The target is a UPF0033 domain-containing protein from Gammaproteobacteria.

Target sequence: MSHQTLDMSGHNCPMPILKTKQALTAMNAKDTIEVICTDKGSTKDFIAFCNQTGNALISHSDQDNHFIFHIEKS

Starting minibinder: SSDDEARAKVTKLVIKYLIKALDNGGYITEELLEEFREALKKIPPSPSIERYTENAIAVFEEILEKQKEKKKNG

Backbone model:
């Protein structure tokens, strides 16, 4: 299993979703990615993204407009 | 809020069409982009919808353009 971090700070919808999808395409099952966002709508975006793509949203956090999503490729 | 709703509607379509592109070997086609534009037109317009729509289309167009460059070089 591998893990990587994708820093999307300062990027607006839909760039974080696009870049996350691109990264996931290159990943293997059970690999994980941490995505860092600063857009307040990001939590809803990534919940919808994971639900629709079947990848697992392991956890997420929200601190001072920094949003971190831990996603596991299914 | 109305901005949150606009973002959610556009993001849902973005994710749907990214998934369709993956089913097509990861390729966005001119036809797929046109289907995406038509789907976006069905969303009732607002300043927020227009802003998110423009961003999403620009991202898809950039992907399509990069695909054409790879074909020329490959």
């Amino acid at each position: 299993m591998s893990h990587q971090t994708l820093d999307m700070s300062g990027h607006n919808c839909p760039m974080p979703i696009l870049k996350t999808k691109q990264a996931l395409t290159a990943m293997n099952a059970k690999d994980t990615i941490e995505v860092i966002c600063t857009d307040k709508g990001s939590t809803k975006d990534f919940i919808a993204f994971c639900n629709q793509t079947g990848n697992a949203l392991i956890s997420h956090s929200d601190q001072d407009n920094h949003f971190i999503f831990h996603i596991e490729k299914s | 809020s109305s901005d949150d709703e606009a973002r959610a509607k556009v993001t849902k379509l973005v994710i749907k069409y990214l998934i369709k592109a993956l089913d097509n070997g990861g390729y966005i086609t001119e036809e797929l982009l046109e289907e995406f534009r038509e789907a976006l037109k069905k969303i009732p317009p607002s300043p927020s919808i227009e802003r998110y729509t423009e961003n999403a289309i620009a991202v898809f167009e950039e992907i399509l353009e990069k695909q054409k460059e790879k074909k020329k070089n490959g």

All structures and effects described here are computed predictions, and none has been checked by experiment.

The first variant, V14->I + L18->F on the binder's first helix, left predicted affinity about the same. Both side chains grew but kept their partners: position 14 lay against target P14, and position 18 against target L18 and K21. Elsewhere, binder K12 gained a backbone hydrogen bond with target Q52, while binder T11 and I15 lost their packing with target D45 and A48, respectively. These changes may have cancelled out, and the starting design remained the parent.

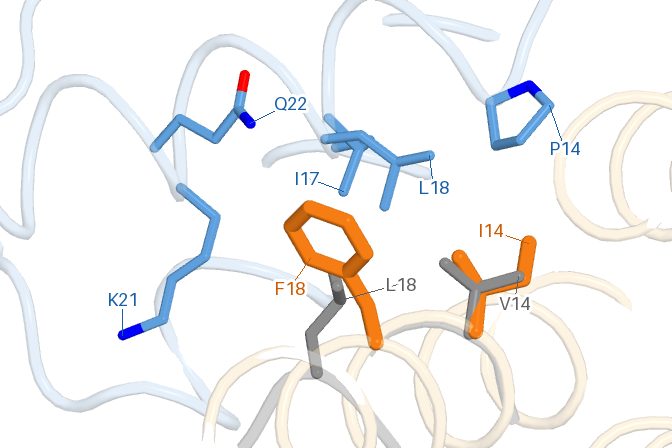
V14->I + L18->F near target P14, L18 and K21, with old side chains in gray, new ones in orange and target residues in blue. The close-ups each come from a single predicted structure, whose polar contacts are dashed; some don't hold up in repeat predictions, and the text doesn't count them.

With R7->T + L22->Q, also on the first helix, the modelled interaction got weaker. Binder R7 had formed salt bridges with target D39 and D45, and binder L22 had rested against target K21. The variant could not be placed reliably, so its contacts are unknown. Threonine is too short and lacks the charge to replace those bridges, and glutamine may be a poorer partner for the hydrocarbon stem of a lysine.

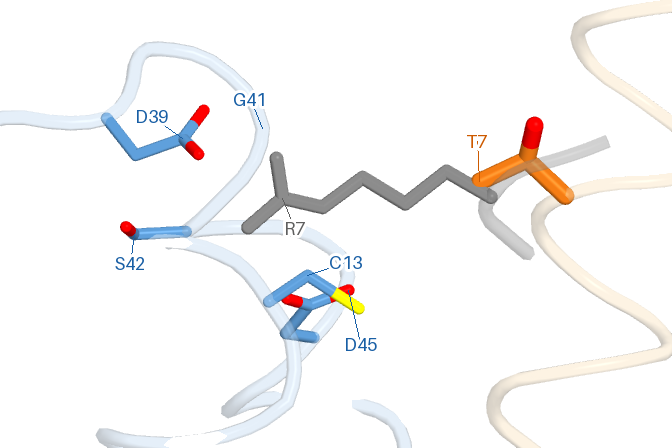
R7->T overlaid on the parent's pose, beside target C13, D39, G41 and D45.

K12->Q + I15->L + N55->F was predicted to be harmful. Binder I15 had nestled against target A48, F49 and Q52, whereas binder K12 only grazed target Q52, and N55, on the binder's third helix, grazed target C13 and P14. No dependable binding mode emerged. Leucine branches differently from isoleucine and may fit the patch less well, though the bulky phenylalanine or the lost charge could also be responsible.

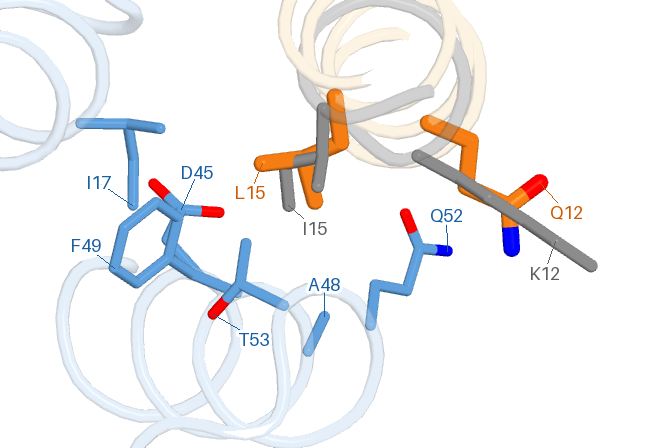
I15->L and K12->Q with target A48, F49, Q52 and T53.

Predicted affinity was lower for R7->Y + I15->K + N55->I. The new arrangement was uncertain, but the parent's contacts suggest two costs. Tyrosine cannot form the salt bridges that binder R7 made with the target's aspartates. Lysine at position 15 would bring a charge against the nonpolar target residues A48 and F49, where it would probably have to shed water with little in return.

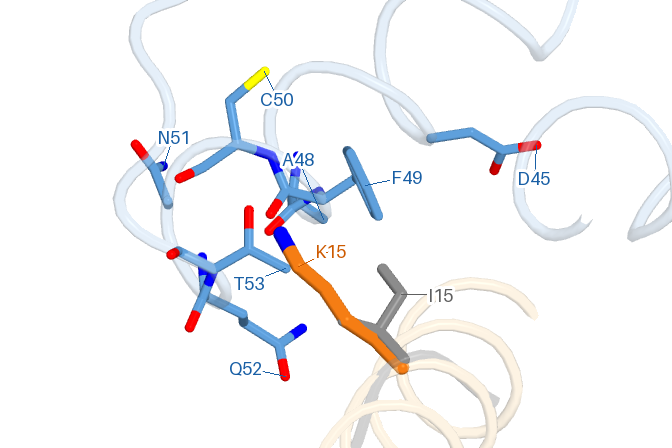
I15->K superimposed on the parent's pose, near target A48, F49 and Q52.

The combination R7->K + I19->Y + V59->L was predicted to destabilize the complex. In the parent, binder I19 touched target Q52 and T53, and V59 on the binder's third helix touched target P14 and L18. Larger side chains might crowd either spot, and lysine keeps arginine's charge without its broad hydrogen-bonding tip. With no trustworthy structure for the variant, these possibilities could not be separated.

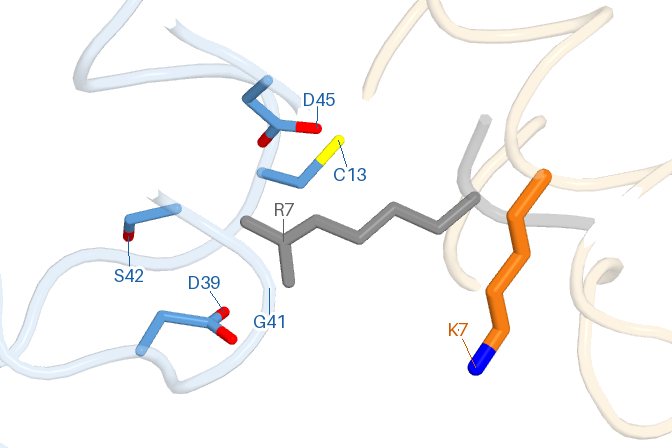
R7->K laid over the parent's pose, with target D39, G41 and D45.

D4->G + R7->L, near the start of the binder's first helix, weakened the modelled interaction. Binder D4 had only brushed target K44, but glycine tends to loosen a helix, and leucine at position 7 removed the charge that had paired with target D39 and D45. Either could have contributed, and the variant's position on the target was unresolved.

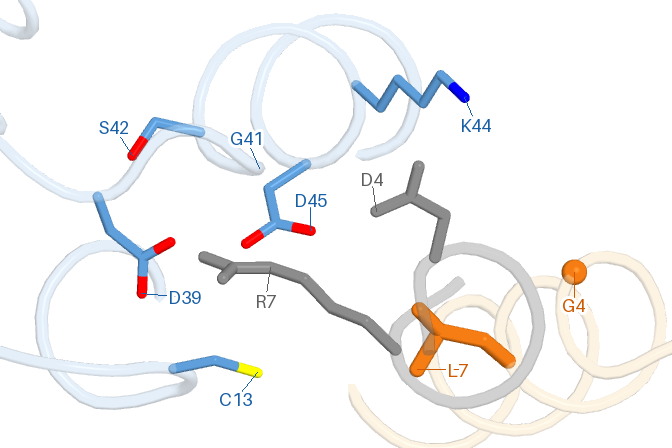
D4->G + R7->L mapped onto the parent's pose, near target D39, K44 and D45.

For L18->I + L22->V, predicted affinity was much higher. Binder I18 kept the leucine's contacts with target L18 and K21 and also reached target P14 and I17. One helical turn along, binder V22 held on to target K21 and added Q22. Both new side chains branch close to the backbone, and that compact shape may let the binder's helix sit more snugly against the target's. Binder R7 lost its salt bridge with target D39 and its contact with G41, so those were apparently dispensable. This variant became the parent, with the credit belonging to the pair.

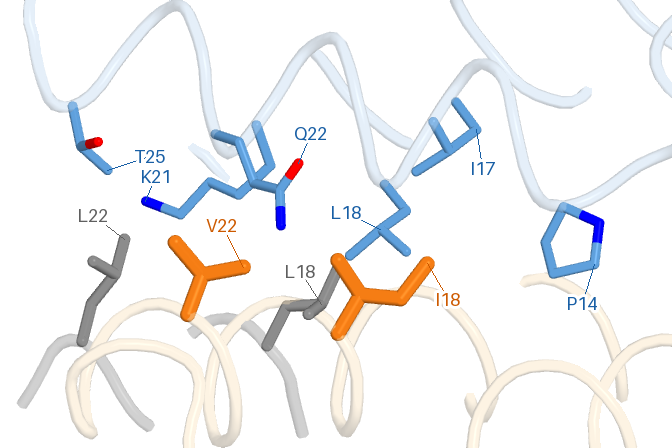
L18->I + L22->V facing target P14, I17, L18, K21 and Q22.

K41->G + A58->S was predicted to be harmless but brought no gain, so it was not kept. These positions lie on the binder's second and third helices, and neither had a persistent contact with the target before or after, which probably explains the indifference.

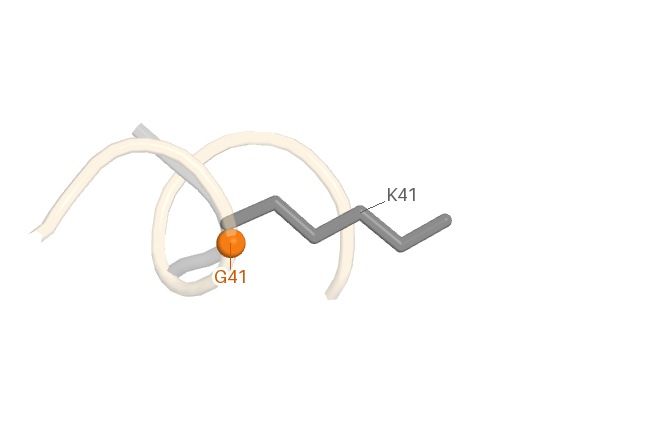
K41->G on the binder, with no target residue near enough to be drawn.

The three replacements K12->R + Y52->R + E69->R were predicted to stabilize the complex. Binder R12 retained the backbone hydrogen bond with target Q52 and now packed against that residue too. On the third helix, binder R52 preserved the tyrosine's contact with target C13 and added a salt bridge to target D45, while binder R7 lost its own bridge to D45. Position 69 stayed out of steady contact. Arginine may suit positions 12 and 52 because it offers a long stem for packing as well as a charged tip, though no replacement was tested alone. All three were carried forward.

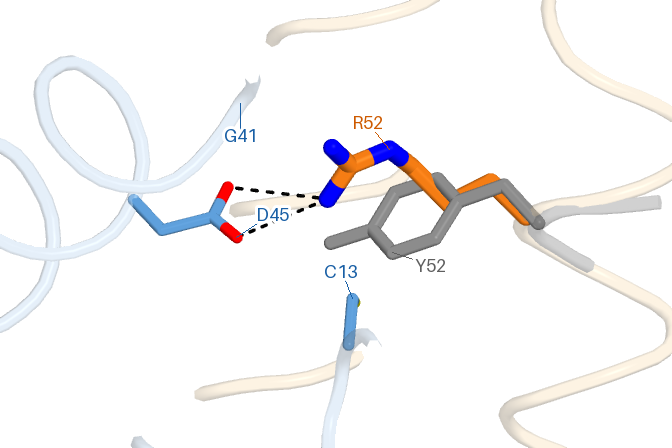
Y52->R beside target C13, G41 and D45.

With V14->T + I18->M + N55->A, the modelled interaction became much weaker. Binder V14 had lain against target P14, and binder I18 against target I17, L18 and K21, while binder N55 made only glancing contacts. The variant had no reliable placement. Threonine would put a hydroxyl beside the nonpolar proline ring, and flexible methionine may not reproduce isoleucine's compact fit.

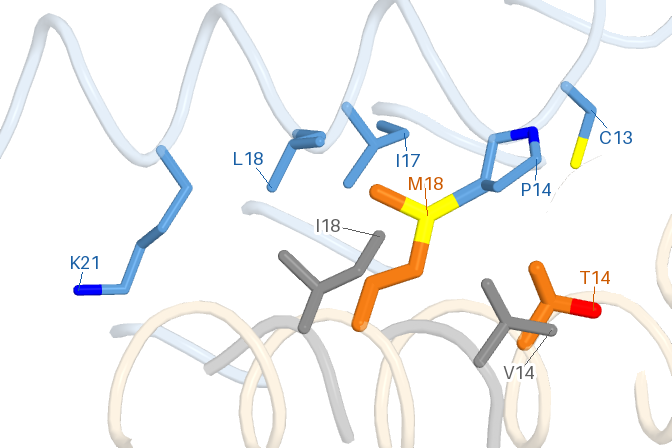
V14->T and I18->M with target P14, I17, L18 and K21.

V14->I + I19->T + N55->H was predicted to be tolerated, with no real change, and the parent stayed. Binder I14 only skimmed target C13 and P14, where valine had packed against the proline. At position 19, threonine kept the isoleucine's contact with target K21 but lost T53, and binder H55 remained peripheral. The contacts given up may therefore have contributed little.

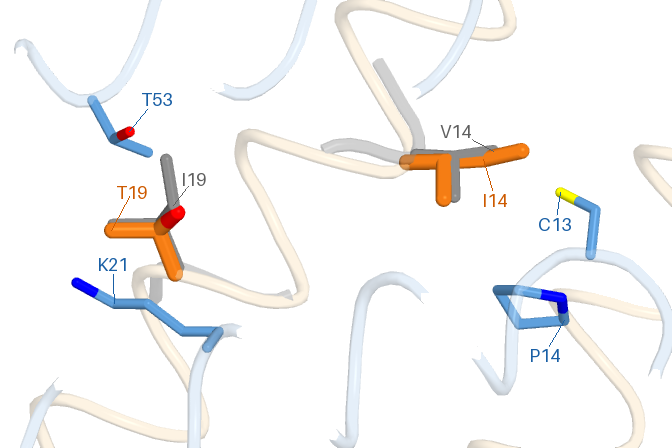
V14->I and I19->T near target C13, P14, K21 and T53.

I15->Q + V22->W was predicted to be severely damaging. Binder I15 had been seated against target A48, F49 and Q52, and binder V22 against target K21 and Q22. The new contacts could not be established, but a polar amide is probably a poor match for the largely nonpolar patch facing position 15, and tryptophan may be too bulky for the space that valine occupied.

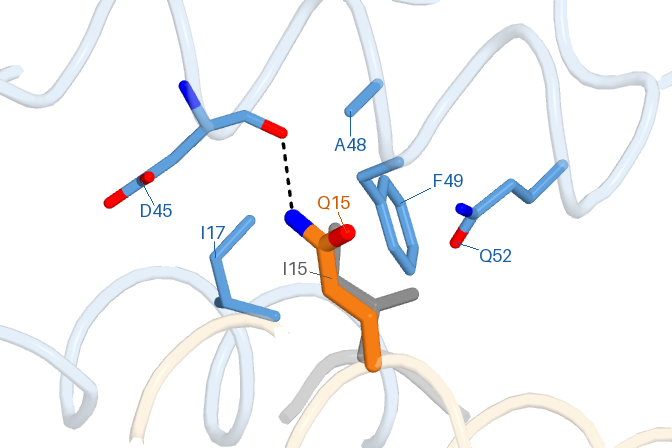
I15->Q beside target A48, F49 and Q52.

V14->I + I19->V was predicted to be advantageous and became the new parent. Again binder I14 only skimmed target C13 and P14, and position 19 kept target K21 while losing T53, so the contacts do not explain the gain. Valine resembles threonine in shape but is nonpolar, which might suit the lysine's stem better. However, the variant with I19->T also carried N55->H, so the comparison does not isolate position 19.

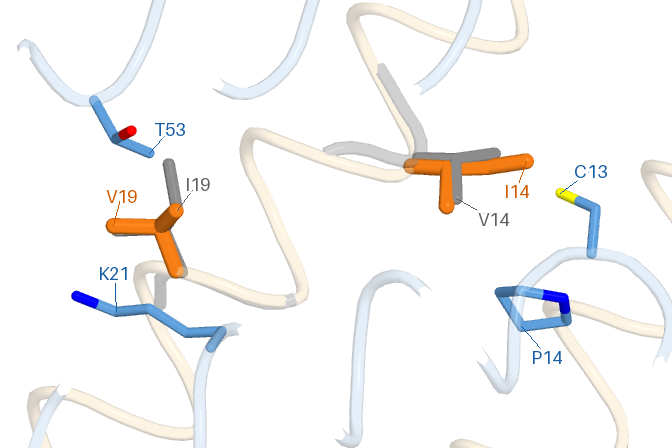
V14->I + I19->V with target C13, P14, K21 and T53.

After R7->F + I18->K, predicted affinity was far lower, and no credible arrangement of the complex was found. By this stage binder R7 made only slight contact with target K44, whereas binder I18 was tucked against target I17, L18 and K21. The new lysine is therefore the likelier cause, since it would place a positive charge among nonpolar side chains and beside another lysine, although the phenylalanine cannot be cleared.

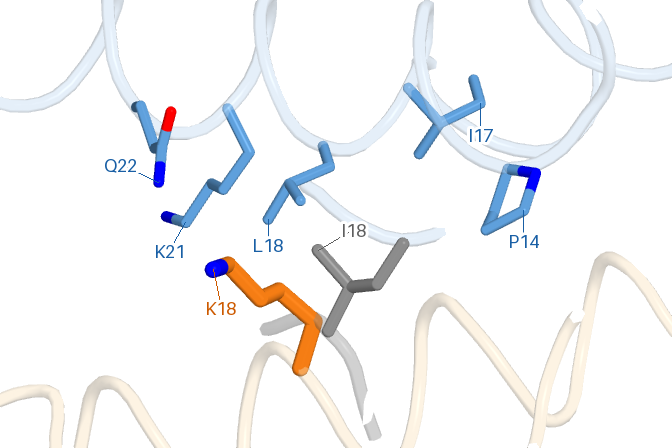
I18->K overlaid on the parent's pose, facing target I17, L18 and K21.

I15->F + K16->H made the modelled interaction weaker. Binder F15 kept target A48 and F49, lost Q52, and reached I17 and D45, while position 16 went on brushing target Q52. Binder I14 and I18 also gained packing against target P14. The wider set of contacts does not account for the loss; perhaps the rigid ring fitted awkwardly, or the packing with target Q52 mattered more than what replaced it.

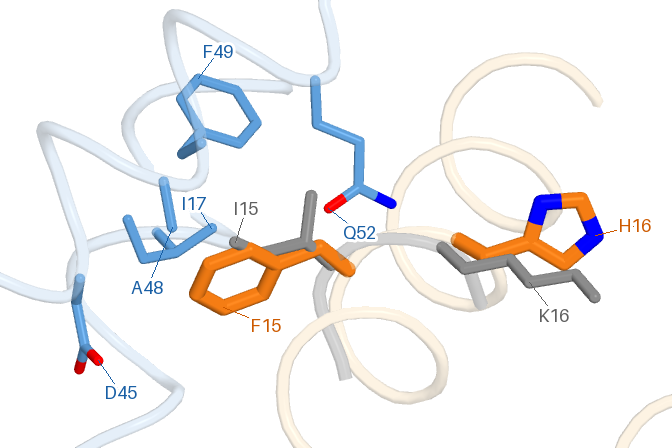
I15->F + K16->H near target I17, D45, A48, F49 and Q52.

The pair I14->F + D23->S, both on the first helix, was predicted to destabilize the complex greatly. Binder D23 had formed a salt bridge with target K21, which serine cannot supply. Binder I14 had sat lightly against target C13 and P14, where an aromatic ring might not find room. The variant's binding mode was uncertain, and either replacement could be to blame.

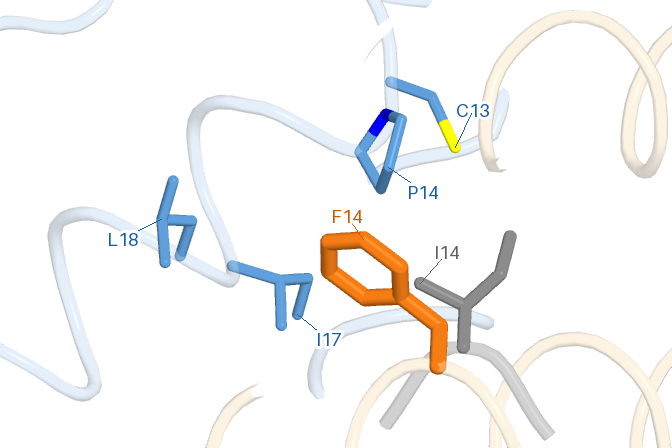
I14->F next to target C13, P14, I17 and L18.

R7->K + I15->V lowered predicted affinity. Binder V15 still met target F49 and Q52 but no longer reached A48, and position 7 lost its faint contact with target K44. Valine is one carbon shorter than isoleucine and may leave the patch underfilled, though its effect was not separated from that of the lysine.

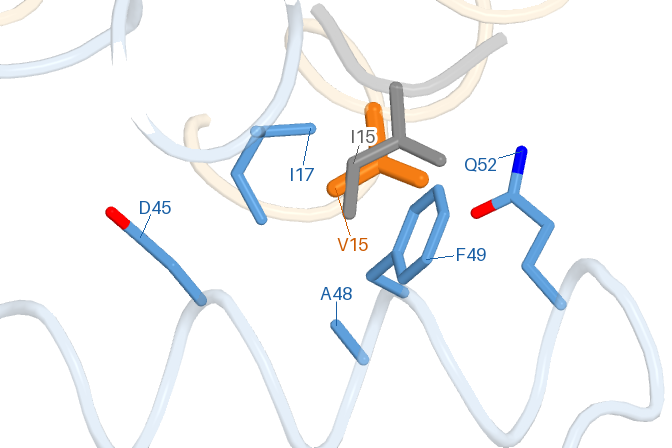
I15->V facing target A48, F49 and Q52.

R12->A + P44->A + K71->L was predicted to be harmless, with no benefit, and was not adopted. Binder A12 lost the arginine's packing against target Q52 but kept the backbone hydrogen bond, suggesting that the long side chain added little. Binder positions 44, in a loop, and 71, on the third helix, had no lasting contact with the target before or after.

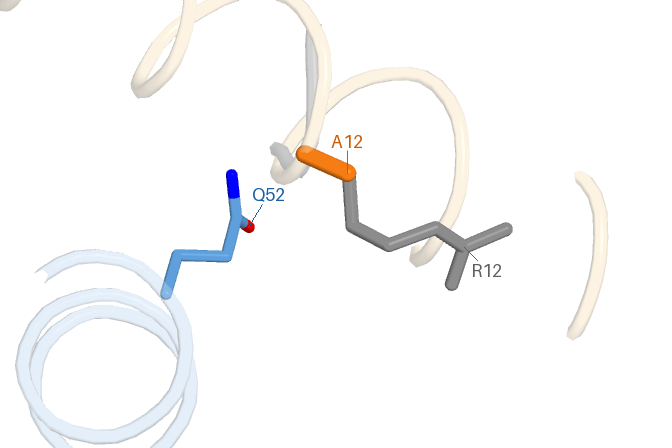
R12->A beside target Q52.

The best design overall was the V14->I + I19->V variant, which also carried L18->I + L22->V and K12->R + Y52->R + E69->R. Its predicted affinity was much higher than that of the starting design, and its interface was modelled with confidence.

Final minibinder: SSDDEARAKVTRLIIKYIVKAVDNGGYITEELLEEFREALKKIPPSPSIERRTENAIAVFEEILEKQKRKKKNG

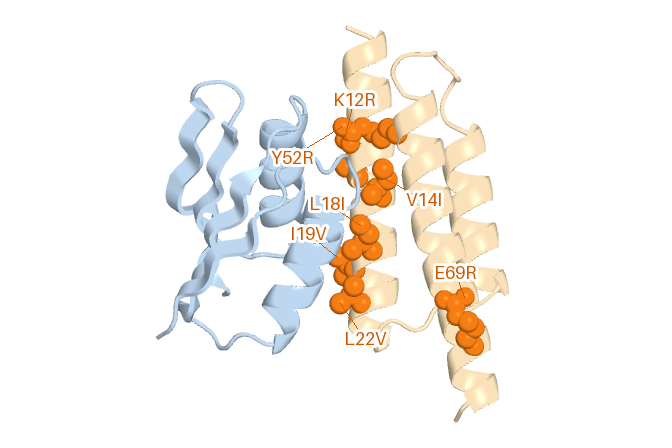
The final complex, with the target in pale blue, the binder in pale orange and the side chains that differ from the start as orange spheres.

Against this target, the predictions favor a first helix lined with compact, branched, nonpolar side chains. Binder I15 covers target A48, F49 and Q52, binder I18 meets target I17, L18 and K21, and binder V19 and V22 rest against target K21. On the third helix, binder A56 and V59 add small nonpolar contacts around target P14. The favored design also pairs binder D23 with target K21 and binder R52 with target D45 through salt bridges, with binder T11 packed against that aspartate. Position 12 makes a backbone hydrogen bond to target Q52 and seems undemanding about its side chain.

The predictions argue against replacing binder I15, since every variant that did so fared worse, whether the new side chain was larger, smaller, differently branched or polar. They also disfavor lysine or methionine at binder position 18, glutamine or tryptophan at 22, threonine or phenylalanine at 14, and removing the charge at 23. Variants that replaced binder R7 all lost ground too, even once it had become peripheral. Because replacements always came in groups, each of these preferences is an inference from the combinations tried.